How does a protein hold on to a surface that is part exposed strand, part greasy patch and part polar helix? The strand offers backbone hydrogen bonds, the patch offers hydrocarbon to bury, and the polar groups need partners to make up for the water they lose. That is the problem posed by our site on a GNAT family N-acetyltransferase from Pseudomonadota.

Here is the target: MSKLPVAPKGCSEIPGGHIATIVTNLEMLQKPLLRPATMPEDVTFVRMVDPDLSEYRALFLKVGERWMWFSRVLMEDGALREILTNPKVESFEIREGNEAIGLLELDFSELDQCELSFLGLTAAATGKGLGRAIMNVAVEQAWSRQIRRFWVHTCTFDHPAALEFYIRTGFTPFSRQLEVVPDPRLSGVLPMHAAPHVPIIQPQP

And here is our starting binder, a nanobody of 113 residues: QVQLQESGGGLVQAGGSLRLSCAASGNPDLLGNLGWYRQAPGKEREFVAAILASLTRFYADSVKGRFTISRDNAKNTVYLQMNSLKPEDTAVYYCASNRGLYWGQGTQVTVSS

Backbone model:
């Protein structure tokens, strides 16, 4: 994508009303050897094709608001619908029985590669030992197409175990970025209680 | 190389049921993701359901709750149990491996009003 400026050495001030994170980009250039993991029989993946946008955003928030996921809520309806109707973007609701417990999204839009755009479980489903099994499914789905590269990004707002989990899966870090954005809780994109591990700092007078 | 052979299609009244079968053979590295797609007259081929060798199951939202996919790994055979059929389910159903890398010949399913 576009070339980004290099962050200066030293300490930089973050404006009030903003949040800052370190984004780590990771990739695998060949299908890794996967450690076996058992998926419960009642866990299924439901492909969302042209879903209702409010229902999609509700699932997105249910899975990700505590980790500061805001992009698909902030995005305009037209842009979001374009993504979700693109056949190269595969969005799955993960269910346990009839209950939605997660979101998996794989993006094959770029030639010969796949991005793991979103992978997450609801708070209630976290800790049930499903992470490895779901990651195995994501890897199998990505590499079932003729790709040369499967990549993901994670940031310091995410679950603290996420980076290590990707590395143990077989992803290798290849770049980092500083991202500074307006705090989405102050604009109402996320509720004020979202991501309690990220302090809110009001704009300065 | 993969060979896929469908069976079980036919004519059924709305509300009825059918069970499709797909016998798969060939390179086992290409049989890990088996599934069903369908194509109605004048429409594009669409995803219906898939099952991995691990028995993990995927469904299109349009068929979730009505269709059940299953797999016998010993026979490399995949089944699609289709319940509560609607006229909108009328299509040629194709077995596929690796998300459409290989296709069967298709089996016609017709649901009458």
């Amino acid at each position: 994508m576009s070339k980004l400026p290099v962050a200066p050495k030293g300490c930089s001030e973050i404006p009030g009303g903003h949040i800052a994170t370190i984004v780590t980009n990771l990739e695998m250039l060949q299908k890794p050897l996967l450690r076996p993991a058992t998926m419960p029989e009642d866990v299924t993946f439901v492909r969302m094709v042209d879903p209702d946008l409010s229902e999609y955003r509700a699932l997105f928030l249910k899975v990700g608001e505590r980790w500061m996921w805001f992009s698909r809520v902030l995005m305009e309806d037209g842009a979001l619908r374009e993504i979700l109707t693109n056949p190269k973007v595969e969005s799955f609701e993960i269910r346990e029985g009839n209950e939605a417990i997660g979101l998996l999204e794989l993006d094959f839009s770029e030639l010969d590669q796949c991005e793991l755009s979103f992978l997450g479980l609801t708070a209630a489903a976290t800790g049930k030992g499903l992470g490895r099994a779901i990651m195995n499914v994501a890897v199998e789905q990505a590499w079932s197409r003729q790709i040369r590269r499967f990549w993901v990004h994670t940031c310091t707002f995410d679950h603290p175990a996420a980076l290590e989990f990707y590395i143990r899966t077989g992803f290798t870090p290849f770049s980092r970025q500083l991202e500074v954005v307006p705090d989405p809780r102050l604009s109402g994109v996320l509720p004020m209680h979202a991501a309690p591990h990220v302090p809110i700092i009001q704009p300065q007078p | 190389q993969v060979q896929l052979q469908e069976s079980g299609g036919g004519l059924v009244q709305a509300g009825g049921s059918l069970r499709l079968s797909c016998a798969a053979s060939g390179n086992p590295d290409l049989l890990g993701n088996l599934g069903w797609y369908r194509q109605a007259p004048g429409k594009e081929r669409e995803f219906v359901a898939a099952i991995l060798a691990s028995l993990t199951r995927f469904y299109a939202d349009s068929v979730k709750g009505r269709f059940t996919i299953s797999r016998d790994n010993a026979k490399n055979t995949v089944y699609l149990q289709m319940n509560s059929l609607k006229p909108e389910d009328t299509a040629v159903y194709y077995c596929a491996s690796n998300r459409g890398l290989y296709w069967g010949q298709g089996t016609q399913v017709t649901v009458s009003s």

Numbering runs sequentially along each chain, with no antibody scheme. Every structure I describe is computed, and every verdict on binding comes from a prediction about the interface, never a measurement.

At the start, the binder's CDR2 pairs with the target strand carrying Phe45 and Arg47, while CDR1 and CDR3 reach the helix around the target's Gln141. Each round makes a swap in the best design so far, which I call the reference.

We begin with N33D, and I'd call it a heavy loser for predicted binding. The binder's Asn33, in CDR1, hydrogen-bonds to the target's Gln141. Aspartate has nearly the same shape, but carries a negative charge and cannot donate a hydrogen bond. Either might matter, though with no trustworthy pose for the variant, that is only a guess.

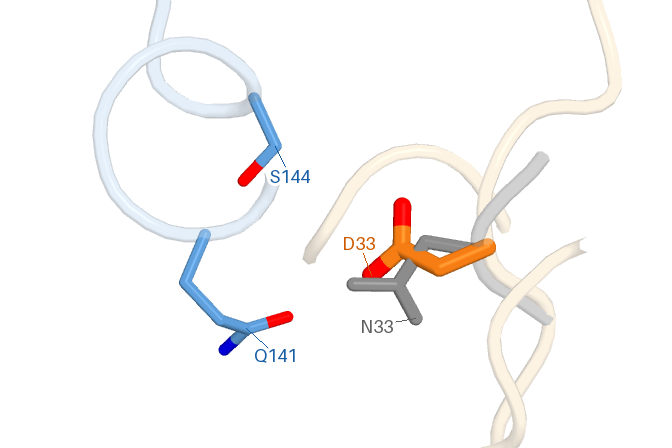
N33D beside the target's Gln141 and Ser144, with the old side chain gray, the new one orange and target residues blue. The close-ups each come from a single predicted structure, whose polar contacts are dashed; the description keeps to bonds found in a majority of the models.

With N33H, the predicted affinity rises above the reference. Histidine keeps the hydrogen bond to Gln141 and also rests against the target's Ser144, while the binder's Leu101 picks up a contact with the target's Gln146. The ring seems to preserve the polar link and cover more of the helix. We carry His33 forward.

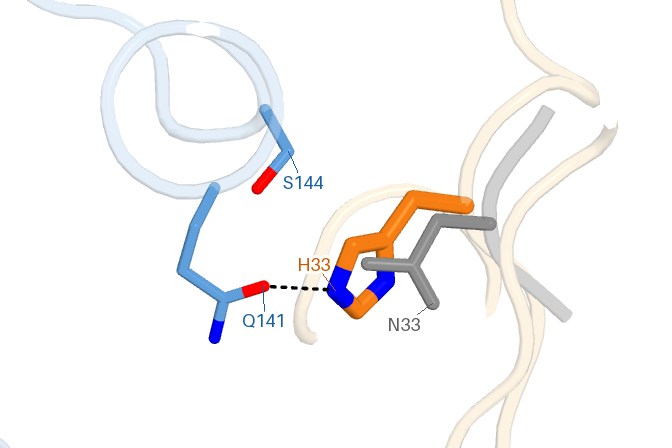
N33H with the target's Gln141 and Ser144.

Judged against this new reference, R99Y confers greatly diminished binding in the prediction. The binder's Arg99, in CDR3, forms a salt bridge with the target's Glu90 and hydrogen-bonds to both the side chain and backbone of Gln141, although it lies close to the target's positive Arg145. Tyrosine keeps the side-chain bond and the packing, but gives up the salt bridge and the backbone bond. His33 loses its contacts too, so the rigid ring may be disturbing its surroundings.

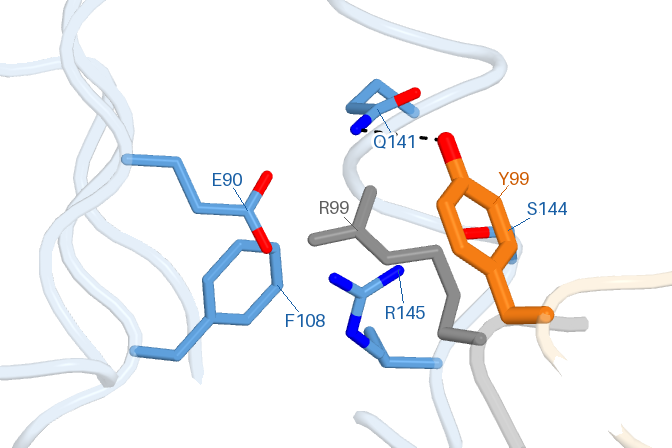
R99Y among the target's Glu90, Gln141, Ser144 and Arg145.

Next is L101F, which I'd call a big loser for modelled binding. Leu101, also in CDR3, lies against Gln146 in a target loop, and phenylalanine hardly grazes that residue. Farther off, the binder's Asp61 and Lys64 lose hydrogen bonds to the target's Val49 backbone and Thr44, respectively. Perhaps the larger ring shifts how the whole nanobody sits.

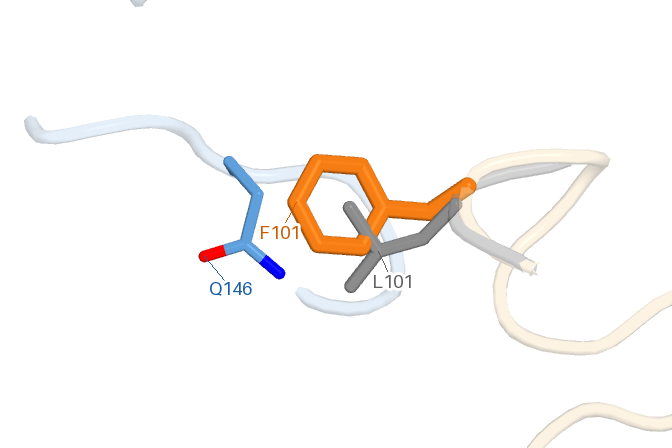
L101F near the target's Gln146.

The F58M variant's predicted affinity sinks below the reference. The binder's Phe58, in CDR2, nestles among the target's Phe45, Phe92, Val137 and Gln141, a largely hydrophobic pocket between strands and helix. Methionine reaches all of these except Val137, and Leu101 comes away from Gln146. A flexible chain may fill this space less snugly than a ring.

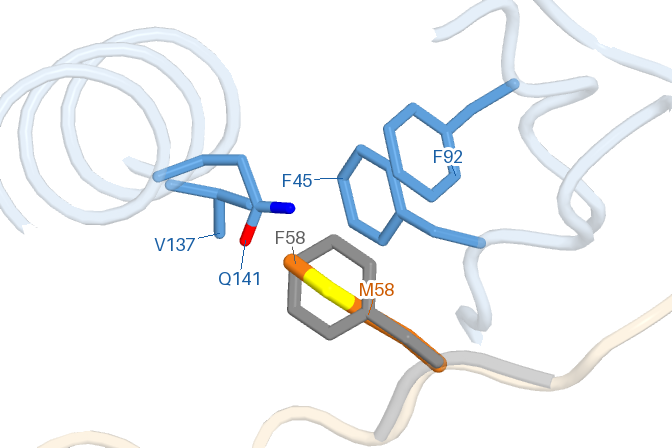
F58M among the target's Phe45, Phe92, Val137 and Gln141.

Against the same reference, F58A confers diminished computed binding. Alanine leaves only a methyl group where the ring was, and the nanobody settles into a different pose, with Ala58 touching the target's Glu41 and none of its former partners. I infer that filling the pocket helps fix the binder's orientation.

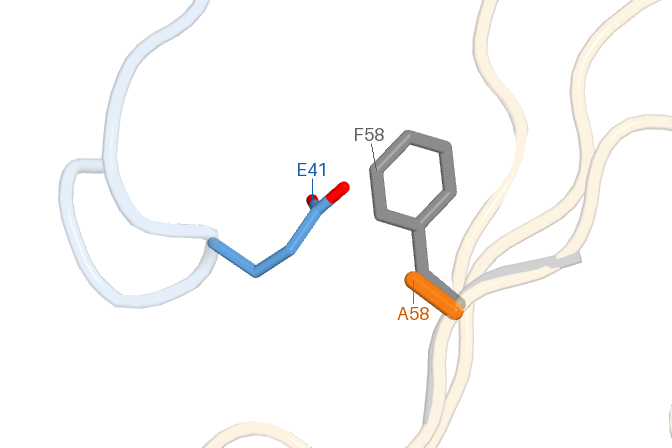
F58A and the target's Glu41, with the old binder laid onto the new pose.

I'd call Y59M a loser for predicted binding. The binder's Tyr59, in CDR2, makes backbone-to-backbone hydrogen bonds with the target's Phe45 and Arg47. Methionine keeps these and even adds a contact with Thr44. However, Asp61 and Lys64 lose their bonds to Val49 and Thr44, and Leu101 leaves Gln146. The tyrosine ring may be supporting the binder's own shape along the strand.

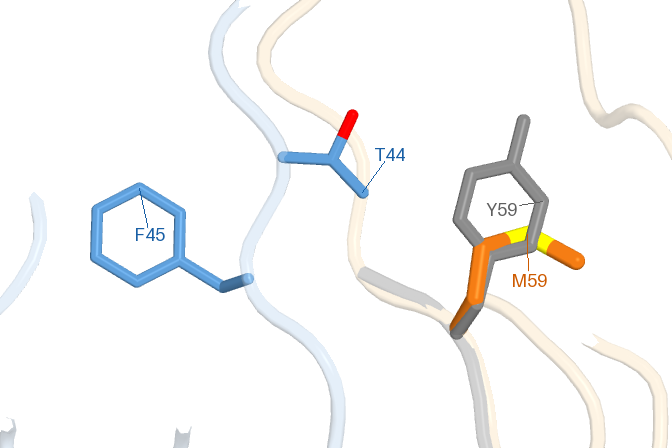
Y59M alongside the target's Thr44 and Phe45.

For F58W, the expected affinity falls far below the reference. Tryptophan puts a double ring where phenylalanine sits between the target's Phe45, Phe92, Val137 and Gln141. Crowding is a plausible cause, but the variant cannot be placed reliably, so there are no new contacts to inspect.

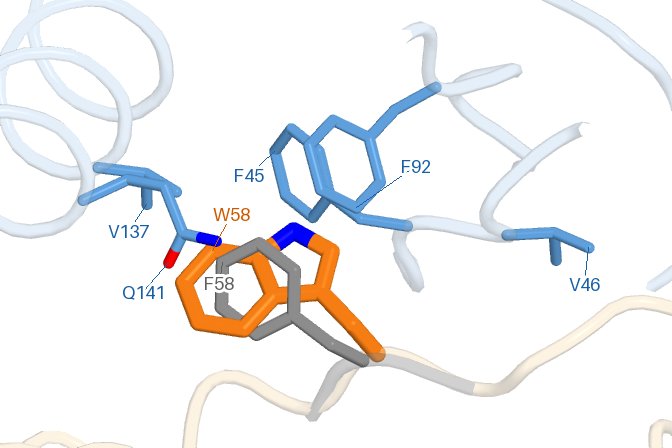
F58W laid onto the earlier design's pose, near the target's Phe45, Phe92, Val137 and Gln141.

Compared with the reference, T56V confers improved binding in the model. The binder's Thr56, in CDR2, touches the target's Phe45 and Val137. Valine is about the same size, with a methyl in place of the hydroxyl, and it keeps both contacts while reaching the target's Met39. With such greasy neighbours, plain hydrocarbon is probably the better match, even though Lys64 loses its bond to Thr44. The reference now carries N33H/T56V.

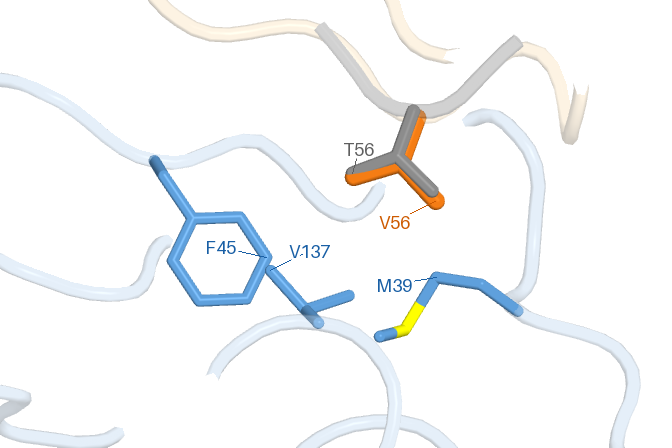
T56V with the target's Met39, Phe45 and Val137.

Now R99I, which I'd call a heavy loser for computed binding. Isoleucine still touches the target's Ser144 and Arg145, but it can form neither arginine's salt bridge to Glu90 nor its hydrogen bonds to Gln141. Removing the positive charge beside Arg145 apparently cannot make up for leaving these polar groups unpartnered.

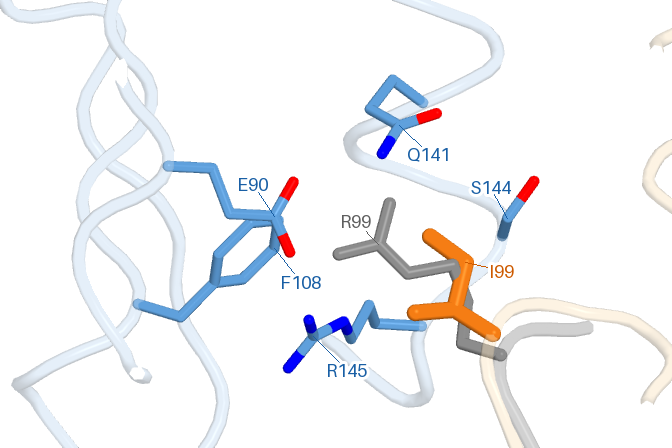
R99I among the target's Glu90, Gln141, Ser144 and Arg145.

F58W comes up again, this time with Val56 nearby, and its predicted affinity drops far below the reference. Once more, phenylalanine's well-defined place in the pocket gives way to a complex with no dependable pose. The change at position 56 does not appear to make room for tryptophan.

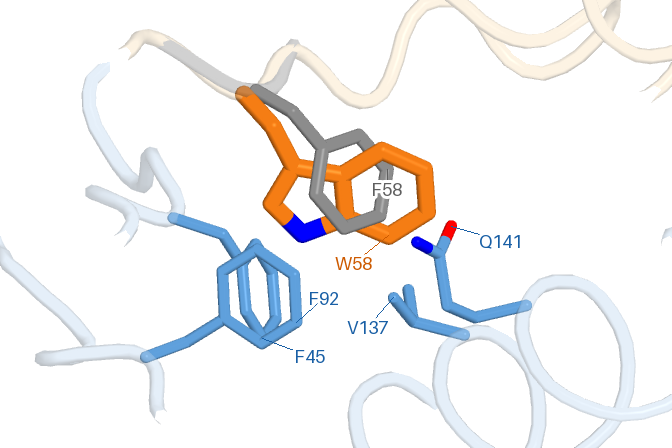
F58W in the Val56 design, laid onto the earlier pose near the target's Phe45, Phe92, Val137 and Gln141.

Judged against the reference, R99Q confers greatly improved predicted binding. Glutamine gives up the salt bridge to Glu90, but keeps the hydrogen bonds to the side chain and backbone of Gln141, adds one to Ser144, and still lies against Arg145, now without a like charge. Tyrosine and isoleucine remove that charge too, so neutrality alone cannot be the explanation. My reading is that glutamine relieves the repulsion while still satisfying the helix's polar groups. The reference becomes N33H/T56V/R99Q.

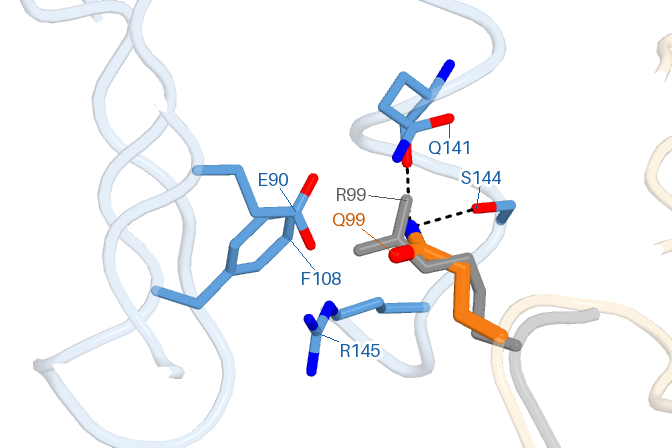
R99Q among the target's Glu90, Gln141, Ser144 and Arg145.

I'd call H33R a loser for modelled binding. Arginine retains histidine's hydrogen bond to the target's Gln141 but no longer touches Ser144. The binder's Gln99 also rearranges, gaining bonds to Glu90 and the Ser144 backbone while losing its bond to the Gln141 side chain. With gains and losses mixed, I can only suggest that the compact ring fits this corner better.

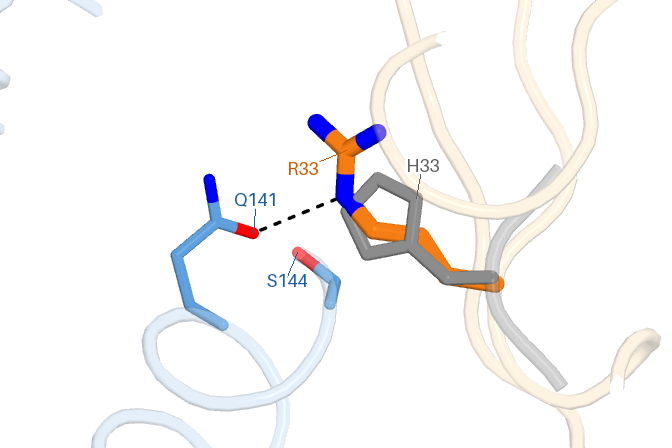
H33R with the target's Gln141 and Ser144.

With F58Y, the computed affinity sinks well beneath the reference. The only addition is a hydroxyl at the tip of the ring that sits against the target's Phe45, Phe92 and Val137. It could be too bulky there, or be buried without a partner. No credible pose emerges to tell those possibilities apart.

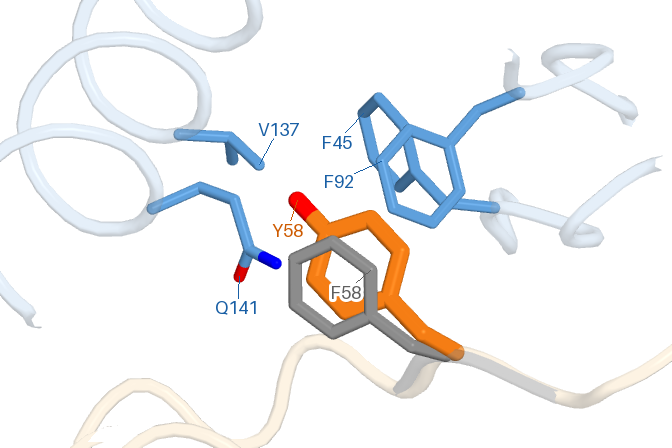
F58Y laid onto the earlier design's pose, near the target's Phe45, Phe92, Val137 and Gln141.

Relative to the reference, Y59K confers sharply diminished binding in the prediction. The backbone bonds to the target's Phe45 and Arg47 survive, but the binder's Asp61 loses its packing against Arg47 and its bond to the Val49 backbone. That bond also disappears with methionine here, which again suggests that tyrosine helps position the neighbouring framework.

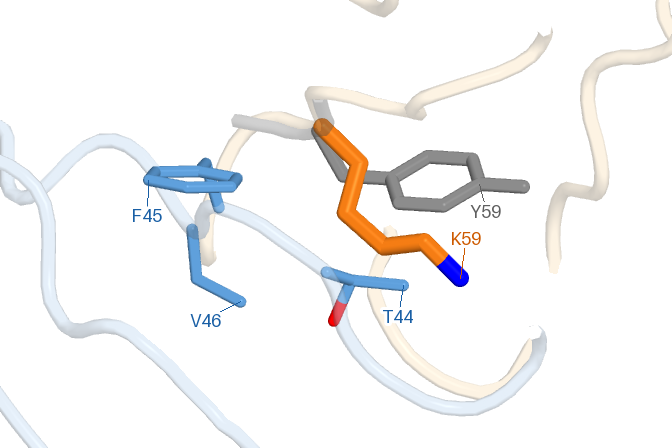
Y59K alongside the target's Thr44, Phe45 and Val46.

I'd call F58L neutral for predicted binding, so the reference keeps its phenylalanine. Leucine holds on to the target's Phe45 and Phe92 while letting go of Val137 and Gln141, which suggests that an aromatic ring is not essential. Methionine, in an earlier reference, keeps more of these partners and still loses ground, so the contacts alone do not explain the difference.

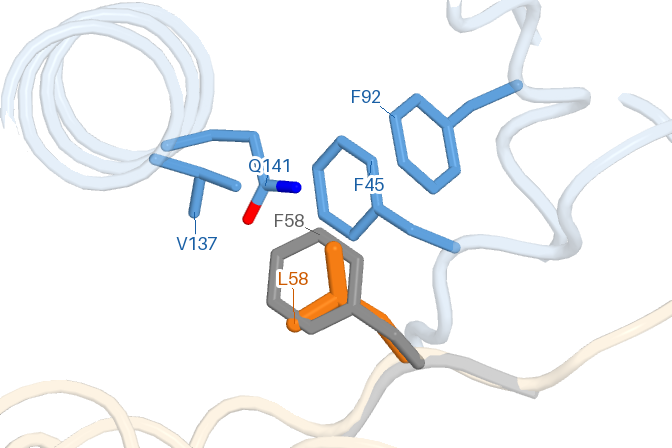
F58L among the target's Phe45, Phe92, Val137 and Gln141.

L101F returns, now alongside Val56 and Gln99, and its expected affinity slips below the reference. This time phenylalanine rests against the target's Gln146 as leucine does, and no other contacts change. The penalty is milder than before, and the contacts offer no reason for it.

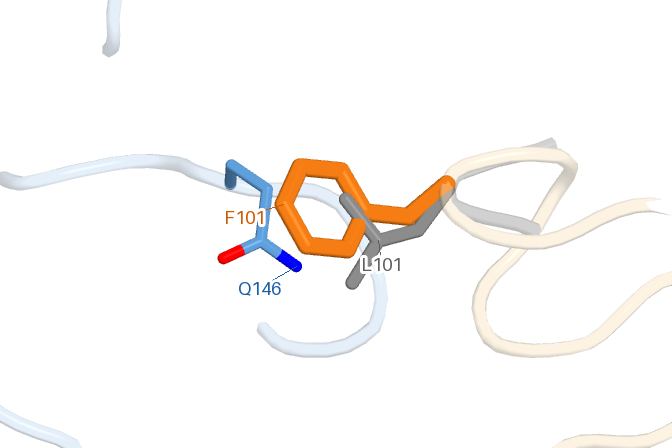
L101F in the Val56 and Gln99 design, beside the target's Gln146.

Set against the reference, F58V confers much weaker predicted binding. Valine is hydrophobic, but it is shorter than leucine and branches right next to the backbone, so it may not reach the target's Phe45 and Phe92 as phenylalanine does. That remains conjecture, because the model finds no convincing placement for this variant.

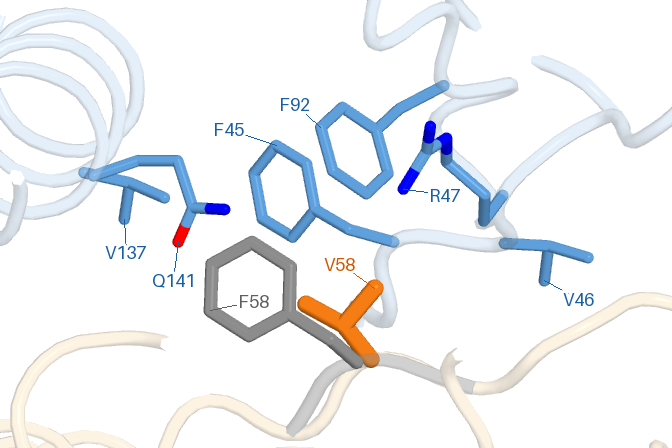
F58V laid onto the earlier design's pose, near the target's Phe45, Phe92, Val137 and Gln141.

The best design overall is therefore N33H/T56V/R99Q, which has a confidently modelled interface and is predicted to bind far better than the start.

Here is its sequence: QVQLQESGGGLVQAGGSLRLSCAASGNPDLLGHLGWYRQAPGKEREFVAAILASLVRFYADSVKGRFTISRDNAKNTVYLQMNSLKPEDTAVYYCASNQGLYWGQGTQVTVSS

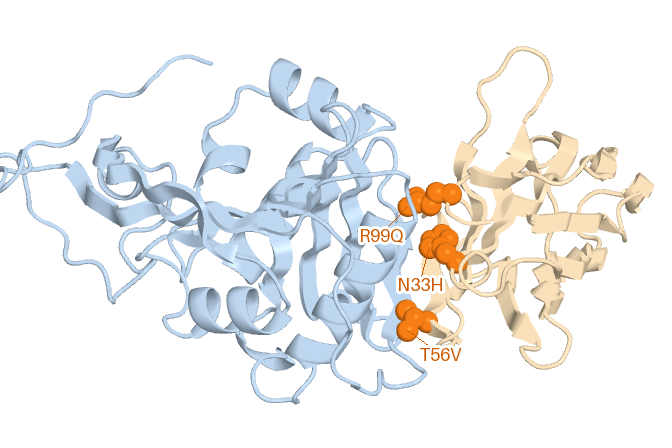
The whole final complex, with the target pale blue, the binder pale orange and the side chains that differ from the start as orange spheres.

So what does this target want? Along the strand, the predictions favor backbone pairing from the binder's Arg57, Tyr59 and Asp61 to the target's Phe45 and Arg47. They prefer tyrosine at 59 to methionine or lysine, even though all three make the backbone bonds.

At the greasy patch, they favor hydrocarbon of the appropriate size: valine at binder position 56 against the target's Met39, Phe45 and Val137, and phenylalanine or leucine at 58 against Phe45 and Phe92. Tryptophan, tyrosine and valine at 58 are the swaps most to avoid, and methionine and alanine also fall short.

Around the target's Gln141, Ser144 and Arg145, they favor side chains that can hydrogen-bond without carrying a full charge: histidine at binder position 33 over aspartate or arginine, and glutamine at 99 over tyrosine, isoleucine or even a salt-bridging arginine. Next door, at the target's Gln146, they favor leucine over phenylalanine at binder position 101.